The target was the DUF4440 domain-containing protein from Rhodospirillaceae bacterium.

Target sequence: MSERDAVLFCNDAFYAAFAGRDVDAMESLWAKVDDVSVIHPGWEPLFGRDAVIESWVGILSNENSPAIECRAARAVVRGESATVVCFEEIEGNFLVATNLFVKQDGAWRMTHHQAAPTSGRPSPEDQDQPPSIN

Starting antibody Fv, numbered sequentially along each chain: VH: EVKLVESGGGLVAPGGSLKLSCAASGFTFKKSAMSWVRQTPEKRLEWVAYISHKGYLIYYPDTVKGRFTISRDNAKNTLYLQMSSLKSEDTAIYYCIRQDFDSSYWGQGTTLTVSS VL: DVLMTQTPLSLPVSLGDQASISCRSSQTLFPFYGNLLLEWYLQKPGQSPKLLIYRASKRFSGVPDRFSGSGSGTDFTLKISRVEAEDLGVYYCFQHQQFPHTFGGGTKLEIK

Backbone model:
Amino acid sequence: MSERDAVLFCNDAFYAAFAGRDVDAMESLWAKVDDVSVIHPGWEPLFGRDAVIESWVGILSNENSPAIECRAARAVVRGESATVVCFEEIEGNFLVATNLFVKQDGAWRMTHHQAAPTSGRPSPEDQDQPPSIN
Amino acid sequence: EVKLVESGGGLVAPGGSLKLSCAASGFTFKKSAMSWVRQTPEKRLEWVAYISHKGYLIYYPDTVKGRFTISRDNAKNTLYLQMSSLKSEDTAIYYCIRQDFDSSYWGQGTTLTVSS
Amino acid sequence: DVLMTQTPLSLPVSLGDQASISCRSSQTLFPFYGNLLLEWYLQKPGQSPKLLIYRASKRFSGVPDRFSGSGSGTDFTLKISRVEAEDLGVYYCFQHQQFPHTFGGGTKLEIK
């Protein structure tokens, strides 16, 4: 498995943890360092592992969240750091996301997530990405 | 059923301090984010503080930032609002809110009057 | 800050009329992880505000089906299909997905 494939697998695991509302999986995906961050829509940036994980626990405890499907993910690996850019589909609407990863103890772990509104859509050819959990 | 009971309101002189409490029952308090909202005598509603379930995320609007402190005691199922440097415009009914990313639940309110 | 502007400020009706209340945000409200965190409340005299609609369109438990909410982006509407006496009071919209959380200024539903 290439490093790019390993990073894309971890990126898919993030969206699977979100779709499954799996708090433990989400916490395990995030790097065990304090210099992680997240930007949730409409919030100020959150810095630090405790604040980041607490925000995900709060979000995933909401039973009525629709599925987010990751589309057209592209990974760039530079040594022990990686960037994934993808579209996020929610009920026919799209965001663009940037997800950052570092290699930690032989495993890729997330260090940053953000998504922004977009008028763009993935092309039909770009929609041949690996299936999510659902 | 969700119950939120505020207490600690009263009459305070300008520049004074007061601490509000909110006793929570009927839900898992330690897993819920909480807020304070106030209603002015002009009937306007204003959000004044938010605290996440473990307290790592705390937010205020600029109108009260630096004067109000929200806190919680998850062992006692209690939310607090410490208010200081009170002004006449802080006169309001203060409501304790269970503030989920879904629906919101309100208490009955406690009244603060700031008057000389 | 997201400013929430309600119109009208006062809405006189006869019982049995349809009523429509508008709430407009100064910025587009994008759903927060699939949830549009916009709510409608009714406040009767001497009472705390009571939740009617959450997630822009979902009726809270015990709310009659004559109440409906709709909208997206910047424009949101609460409709009452047949106004009853128990529906009179002040209606507020509220967004809580972006800090600071903000309320509309209120709409008083009253008898002509």
């Amino acid at each position: 498995m290439s490093e790019r494939d390993a990073v894309l697998f971890c990126n898919d695991a993030f969206y699977a943890a979100f779709a499954g509302r799996d708090v433990d999986a989400m916490e395990s995906l995030w790097a065990k360092v304090d210099d992680v961050s997240v930007i949730h829509p409409g919030w100020e940036p959150l810095f630090g592992r405790d604040a980041v994980i607490e925000s995900w626990v709060g979000i995933l405890s909401n039973e009525n969240s629709p599925a987010i499907e990751c589309r057209a993910a592209r990974a760039v690996v530079r040594g022990e750091s990686a960037t994934v850019v993808c579209f996020e589909e929610i009920e026919g609407n799209f965001l663009v996301a940037t997800n950052l990863f570092v290699k930690q103890d032989g495993a890729w772990r997330m260090t940053h997530h953000q998504a922004a509104p977009t008028s763009g859509r993935p092309s039909p050819e770009d929609q041949d990405q690996p299936p999510s959990i659902n | 059923e969700v119950k939120l009971v505020e207490s600690g309101g009263g009459l305070v002189a300008p520049g004074g301090s007061l601490k509000l409490s909110c006793a929570a029952s009927g839900f898992t308090f330690k897993k819920s984010a909480m807020s304070w909202v106030r209603q002015t005598p002009e009937k306007r509603l204003e959000w004044v503080a938010y605290i996440s379930h473990k307290g790592y995320l705390i937010y205020y609007p600029d109108t009260v930032k630096g004067r109000f402190t929200i806190s919680r005691d998850n062992a006692k199922n209690t939310l607090y609002l410490q208010m200081s440097s009170l002004k006449s415009e802080d006169t309001a009914i203060y409501y304790c809110i269970r503030q989920d990313f879904d629906s919101s639940y309100w208490g009955q309110g406690t009244t603060l009057t700031v008057s000389s | 800050d997201v400013l929430m502007t309600q119109t009208p400020l006062s809405l006189p009706v006869s019982l049995g009329d349809q009523a429509s209340i508008s709430c407009r945000s100064s910025q587009t409200l994008f759903p927060f992880y699939g949830n549009l965190l916009l709510e409608w409340y009714l406040q009767k005299p001497g009472q705390s505000p009571k939740l009617l609609i959450y997630r822009a369109s979902k009726r809270f438990s015990g709310v009659p089906d004559r109440f409906s909410g709709s909208g997206s982006g910047t424009d949101f509407t609460l409709k009452i299909s047949r106004v009853e006496a128990e529906d009179l009071g002040v209606y507020y919209c509220f967004q809580h997905q972006q800090f600071p959380h903000t309320f509309g200024g209120g709409t008083k539903l009253e008898i002509k």

All structures and binding outcomes here were predicted, and none were measured.

## Step 1: heavy H53->F, light Q97->L

Heavy H53 in CDR-H2 lay against target E54 and V57, and light Q97 in CDR-L3 made a backbone hydrogen bond to target W43. In the model, the pair appeared to improve binding, and it became the current lead. Heavy F53 kept both contacts and added a backbone bond to E54, while heavy L57 lost its own. Light L97 only grazed the target. Neither swap could be credited alone.

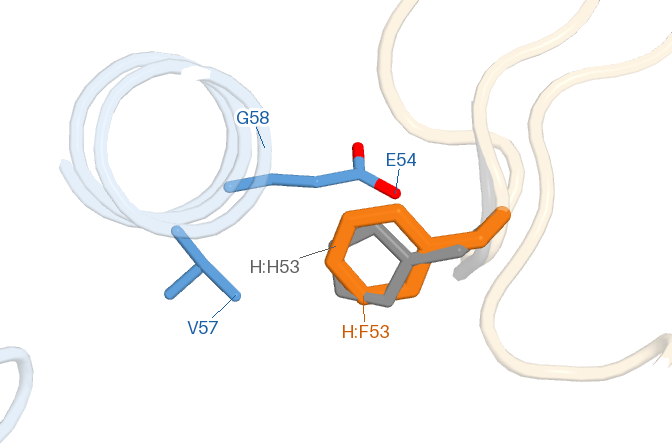
Heavy H53->F beside target E54, V57 and G58, with the old side chain gray, the new one orange and target residues blue. The close-ups each come from a single predicted structure, whose polar contacts are dashed; the text counts only contacts that most of the models share.

## Step 2: heavy L57->Y, light F32->D

Heavy L57 in CDR-H2 sat among target W43, L46, A51 and S55. Light F32 in CDR-L1 covered target H40, P41, W43 and I59. The pair greatly impaired predicted binding and was dropped. No reliable complex emerged. Tyrosine may have crowded its site, or aspartate may have buried a charge against a largely nonpolar surface.

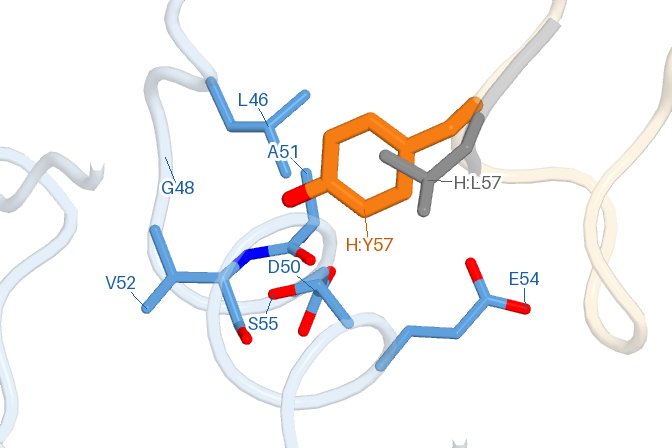
Heavy L57->Y overlaid on the earlier pose, near target L46, A51 and S55.

## Step 3: heavy F101->L, light F32->W

Heavy F101 in CDR-H3 touched target G58, I59 and N62, and light F32 lay over target H40, P41, W43 and I59. In simulations, the variant was predicted to bind less favorably than the current lead, and it was set aside. Heavy L101 retained only N62. Light W32 hydrogen-bonded to the P41 backbone but lost H40, so the larger ring may have fitted less well, though either swap could have been responsible.

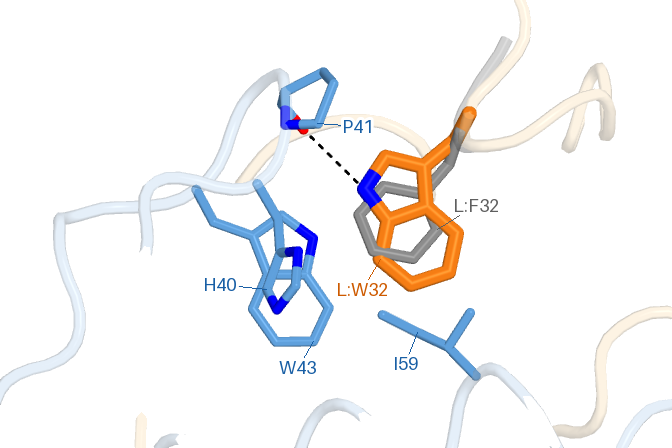
Light F32->W among target H40, P41, W43 and I59.

## Step 4: heavy Y50->F, heavy S52->D

In CDR-H2, heavy Y50 had no persistent target contact, while heavy S52 hydrogen-bonded to target E54. The variant was predicted to bind far less strongly than the current lead and was discarded. Its placement was uncertain. Repulsion between the new aspartate and E54 was a plausible cause, although the swaps were not separated.

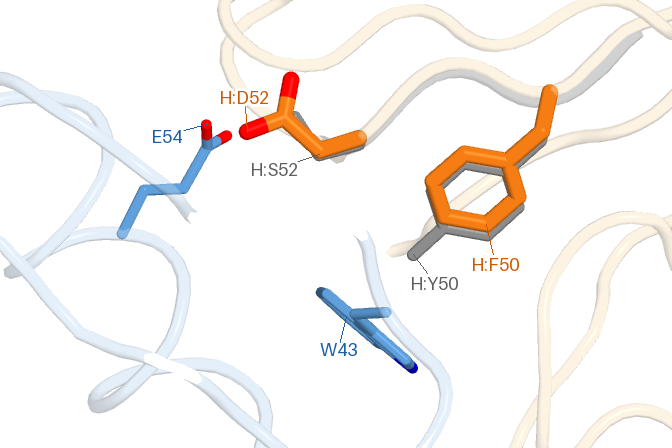
Heavy S52->D and Y50->F overlaid on the earlier pose, with target W43 and E54.

## Step 5: heavy L57->I

Heavy L57 rested against target W43, L46, A51 and S55. There was reason to expect much stronger binding from this swap, and it became the current lead. Isoleucine touched the same residues. Nearby, heavy Y59 gained contact with W43 and a hydrogen bond to the target E44 backbone, while light R55 lost its bond to the target N64 backbone. Branching closer to the main chain may have seated CDR-H2 better.

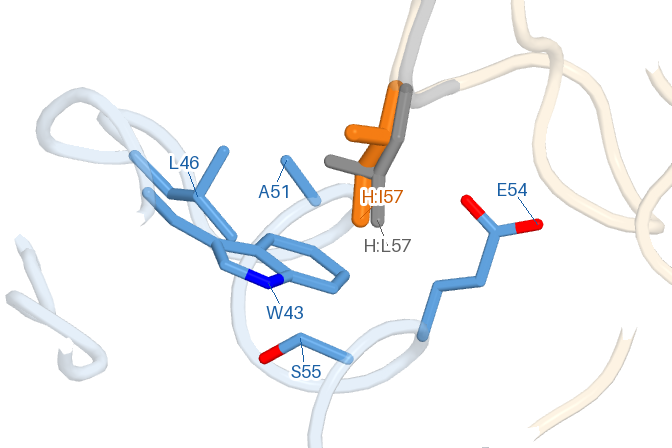
Heavy L57->I among target W43, L46, A51 and S55.

## Step 6: light N35->Q, light R55->Y

Light N35 in CDR-L1 hydrogen-bonded to target N62 and S65, and light R55 in CDR-L2 leaned on target N64. The modelled pair left binding about the same and was not kept. Light Q35 bonded to the N64 backbone and touched S65, while light Y55 bonded to N62. This polar target loop seemed to accept alternative hydrogen-bond partners.

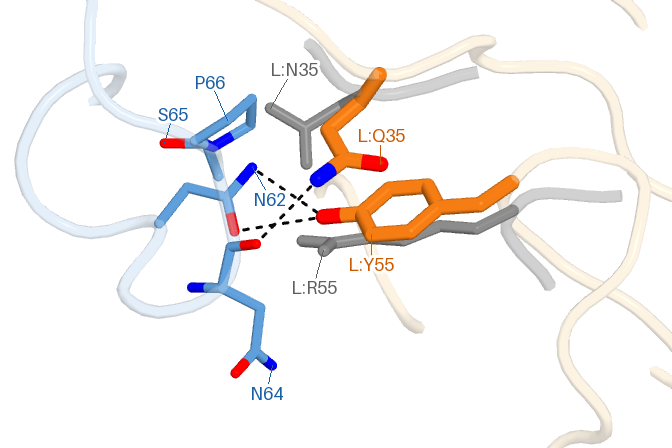
Light N35->Q and R55->Y beside target N62, N64 and S65.

## Step 7: light G34->L

Light G34 in CDR-L1 only brushed target P66, I90 and E91. The swap impaired predicted binding, so glycine stayed. Leucine settled against P66, but neighboring light N35 lost its hydrogen bond to target S65. The loop may have needed glycine's backbone freedom.

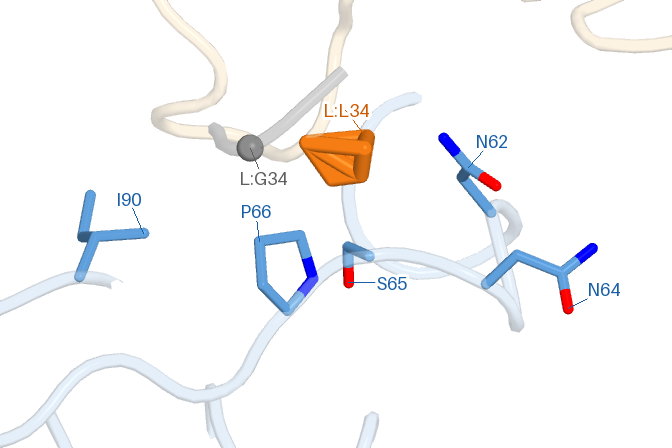
Light G34->L near target S65, P66 and I90.

## Step 8: heavy F101->L

In the current lead, heavy F101 touched target I59 and N62. The variant's computed binding was about as favorable, and it was not adopted. Leucine kept only N62, and light N35 lost its bond to that residue. The ring appeared dispensable, which pointed to light F32->W as the likelier liability in step 3, although that step used an earlier lead.

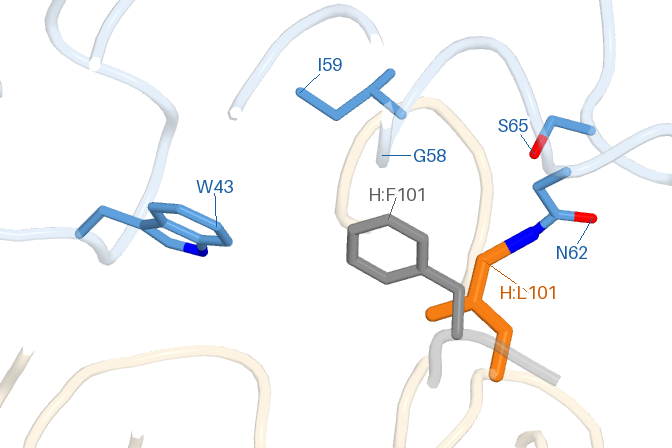
Heavy F101->L near target I59 and N62.

## Step 9: heavy S52->A

Heavy S52 touched and hydrogen-bonded to target E54. The variant was predicted to bind about as strongly as the current lead, which stayed. Alanine kept the contact without the bond. Heavy I57 gained a backbone bond to E54 as heavy F53 lost one. With several backbone groups already holding this glutamate, the hydroxyl was probably optional.

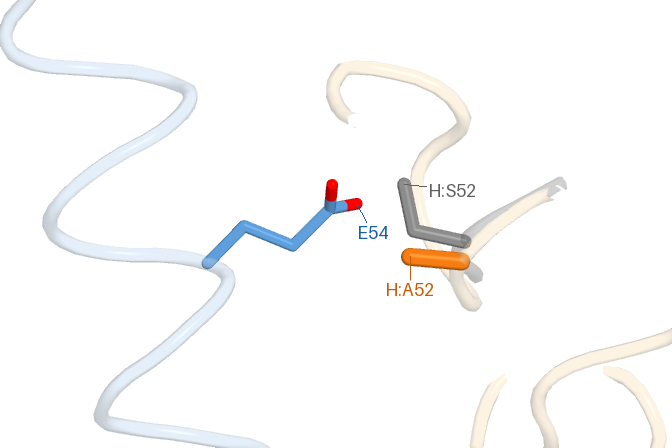
Heavy S52->A beside target E54.

## Step 10: heavy G55->Y

Heavy G55 in CDR-H2 made a backbone hydrogen bond to target E54. Much weaker binding was expected from the swap, and it was dropped. The variant could not be placed reliably. Tyrosine may have collided with the target helix or distorted the turn around E54.

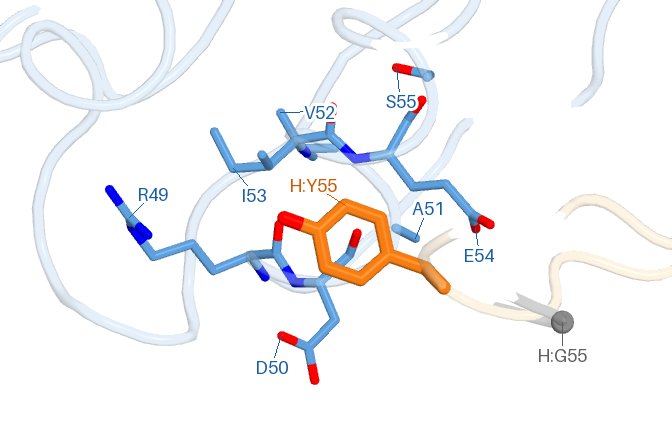
Heavy G55->Y overlaid on the earlier pose, near target D50, I53 and E54.

## Step 11: heavy F53->L, heavy Y56->R

Heavy F53 touched target E54 and V57, and heavy Y56 lay along target D50, A51 and E54. Both made backbone bonds to E54. In the model, the pair appeared to leave binding no better or worse, and it was not kept. Heavy L53 preserved its contacts. Heavy R56 lost A51 but formed salt bridges with D50 and E54, which may only have repaid the cost of shedding water and losing the ring.

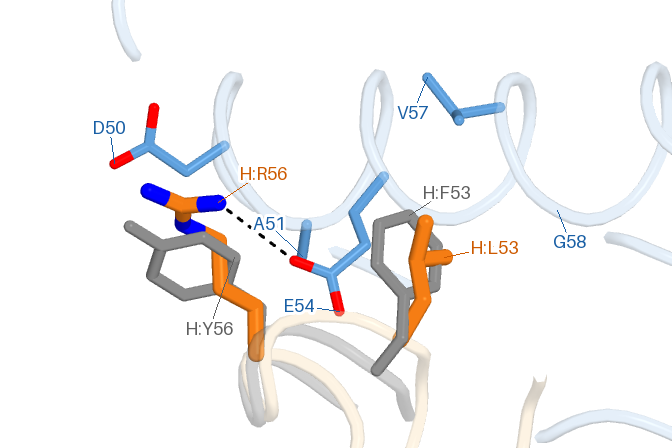
Heavy Y56->R and F53->L beside target D50, E54 and V57.

## Step 12: heavy I57->A, light Y33->W

Heavy I57 contacted target W43, L46, A51 and S55. Light Y33 in CDR-L1 nestled among target F18, H40, P41, W56, I59 and I68, hydrogen-bonding to H40. The pair severely impaired computed binding and was discarded. Heavy A57 hardly reached the target. Light W33 kept most contacts, trading P41 for H113, while light N35 lost its bond to target S65. Lost nonpolar contact at heavy 57 was a likely cause, but tryptophan could also have contributed.

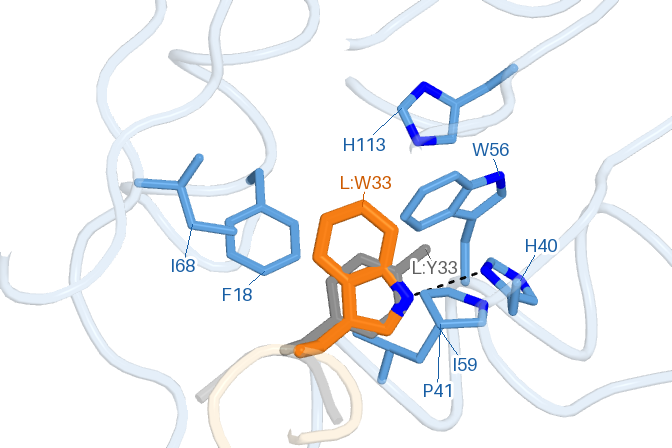
Light Y33->W among target F18, H40, W56, I59 and H113.

## Step 13: heavy F53->N, light F99->S

Heavy F53 lay against target E54 and V57. Light F99 in CDR-L3 touched target W43 and shared a backbone-to-backbone hydrogen bond with target G42. In simulations, the variant was predicted to bind more favorably, and it became the current lead. Heavy N53 only skimmed E54, and light S99 kept just the G42 bond. Light Y33, however, gained contact with target L95 and a hydrogen bond to target H113. Removing the rings may have let that tyrosine settle better, though neither swap was tested alone.

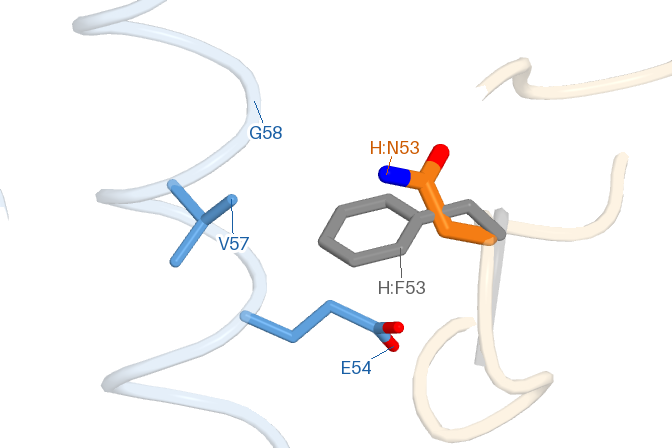
Heavy F53->N near target E54, V57 and G58.

## Step 14: light R55->S

Light R55 now made only glancing contact with target N64 and S65. The variant was predicted to bind far less strongly than the current lead, so arginine stayed. Serine made no lasting contact, and light Y33 lost target L95 and H113 while regaining W56. Since tyrosine was tolerated in step 6, a large side chain may have supported the neighboring CDR-L1. The direct contacts did not explain so large a loss.

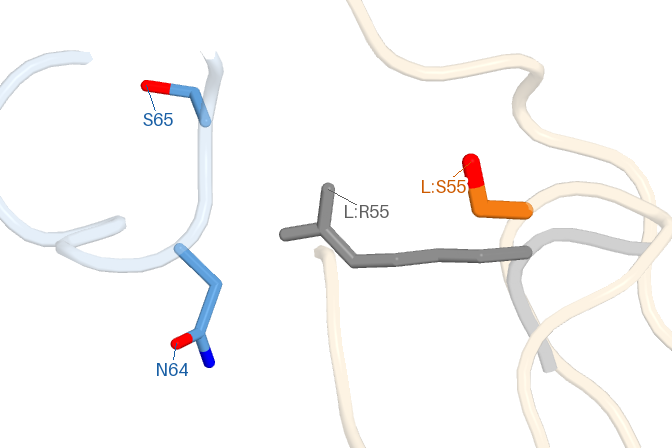
Light R55->S near target N64 and S65.

## Step 15: heavy N53->D, light L97->I

Heavy N53 grazed target E54, and light L97 grazed target P41 and G42. There was reason to expect weaker binding from the pair, and it was set aside. Heavy D53 gained a backbone bond to E54, while light I97 remained peripheral. A negative charge beside E54 may have outweighed that bond, but the isoleucine's share was unknown.

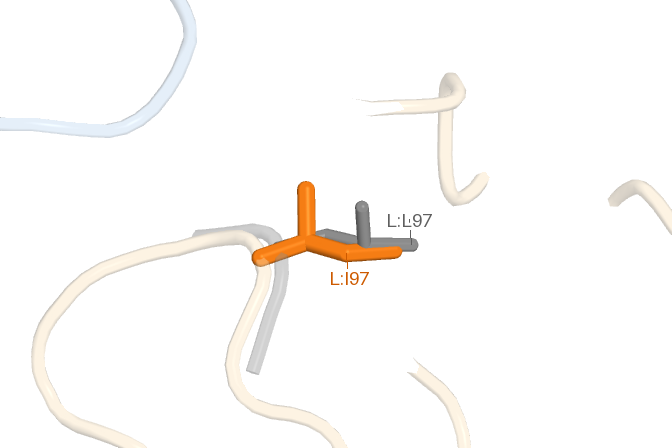
Light L97->I, with no target residue close enough to be drawn.

## Step 16: heavy I57->L, light Y33->I

Heavy I57 touched target L46, A51, E54 and S55. Light Y33 contacted target F18, H40, P41, I59, L95 and A115, and hydrogen-bonded to H40 and H113. In the model, the pair appeared to leave binding far worse, and it was dropped. No dependable binding geometry emerged. The heavy swap undid step 5, and isoleucine at light 33 could supply neither tyrosine's reach nor its hydroxyl, so both probably hurt.

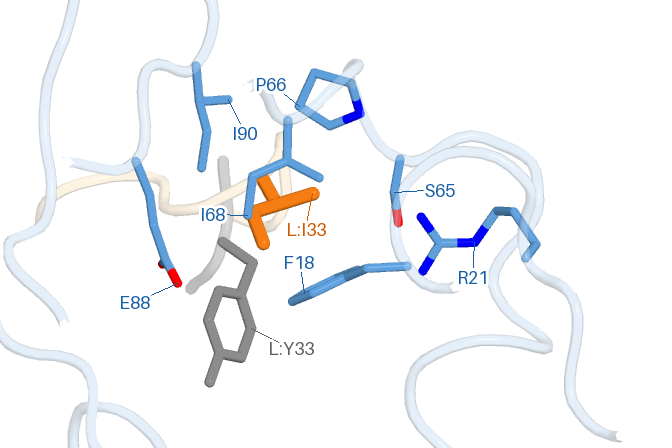
Light Y33->I overlaid on the earlier pose, near target F18, P66 and I68.

## The final design

The best design came from step 13. It carried heavy H53->N and L57->I with light Q97->L and F99->S. Its interface was confidently modelled, and its predicted binding was far better than the start's.

Final sequence: VH: EVKLVESGGGLVAPGGSLKLSCAASGFTFKKSAMSWVRQTPEKRLEWVAYISNKGYIIYYPDTVKGRFTISRDNAKNTLYLQMSSLKSEDTAIYYCIRQDFDSSYWGQGTTLTVSS VL: DVLMTQTPLSLPVSLGDQASISCRSSQTLFPFYGNLLLEWYLQKPGQSPKLLIYRASKRFSGVPDRFSGSGSGTDFTLKISRVEAEDLGVYYCFQHLQSPHTFGGGTKLEIK

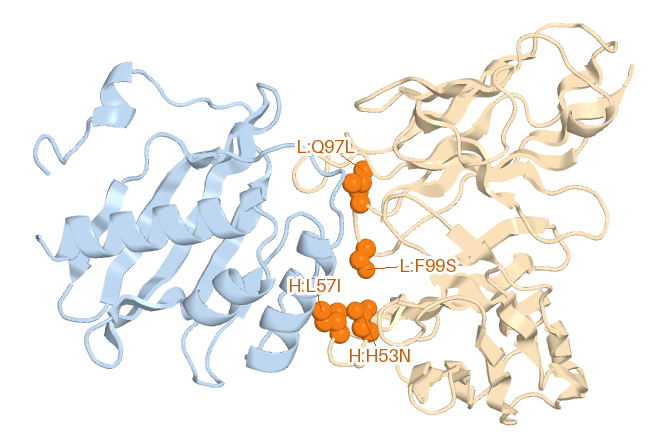
The final complex, with the target pale blue, the binder pale orange and side chains that differ from the start as orange spheres.

## What the predictions favored

The predictions favored aromatic CDR-L1 residues against the nonpolar surface around target H40, P41 and I59. Phenylalanine suited light 32, and tyrosine at light 33 also supplied bonds to target H40 and H113. Every replacement at these positions fared worse, though always alongside another swap.

In CDR-H2, isoleucine at heavy 57, against target L46, A51 and S55, gave the clearest single predicted gain. Target E54 was held by backbone groups and heavy S52, where alanine also served. Added salt bridges from heavy 56 brought no evident benefit. Light N35 and heavy D102 provided polar partners for target S65 and N64, while rings appeared unnecessary at heavy 53, heavy 101 and light 99.

The predictions argued against bulk at heavy G55 or light G34, against shrinking light R55 to serine and, less certainly, against acidic side chains near target E54.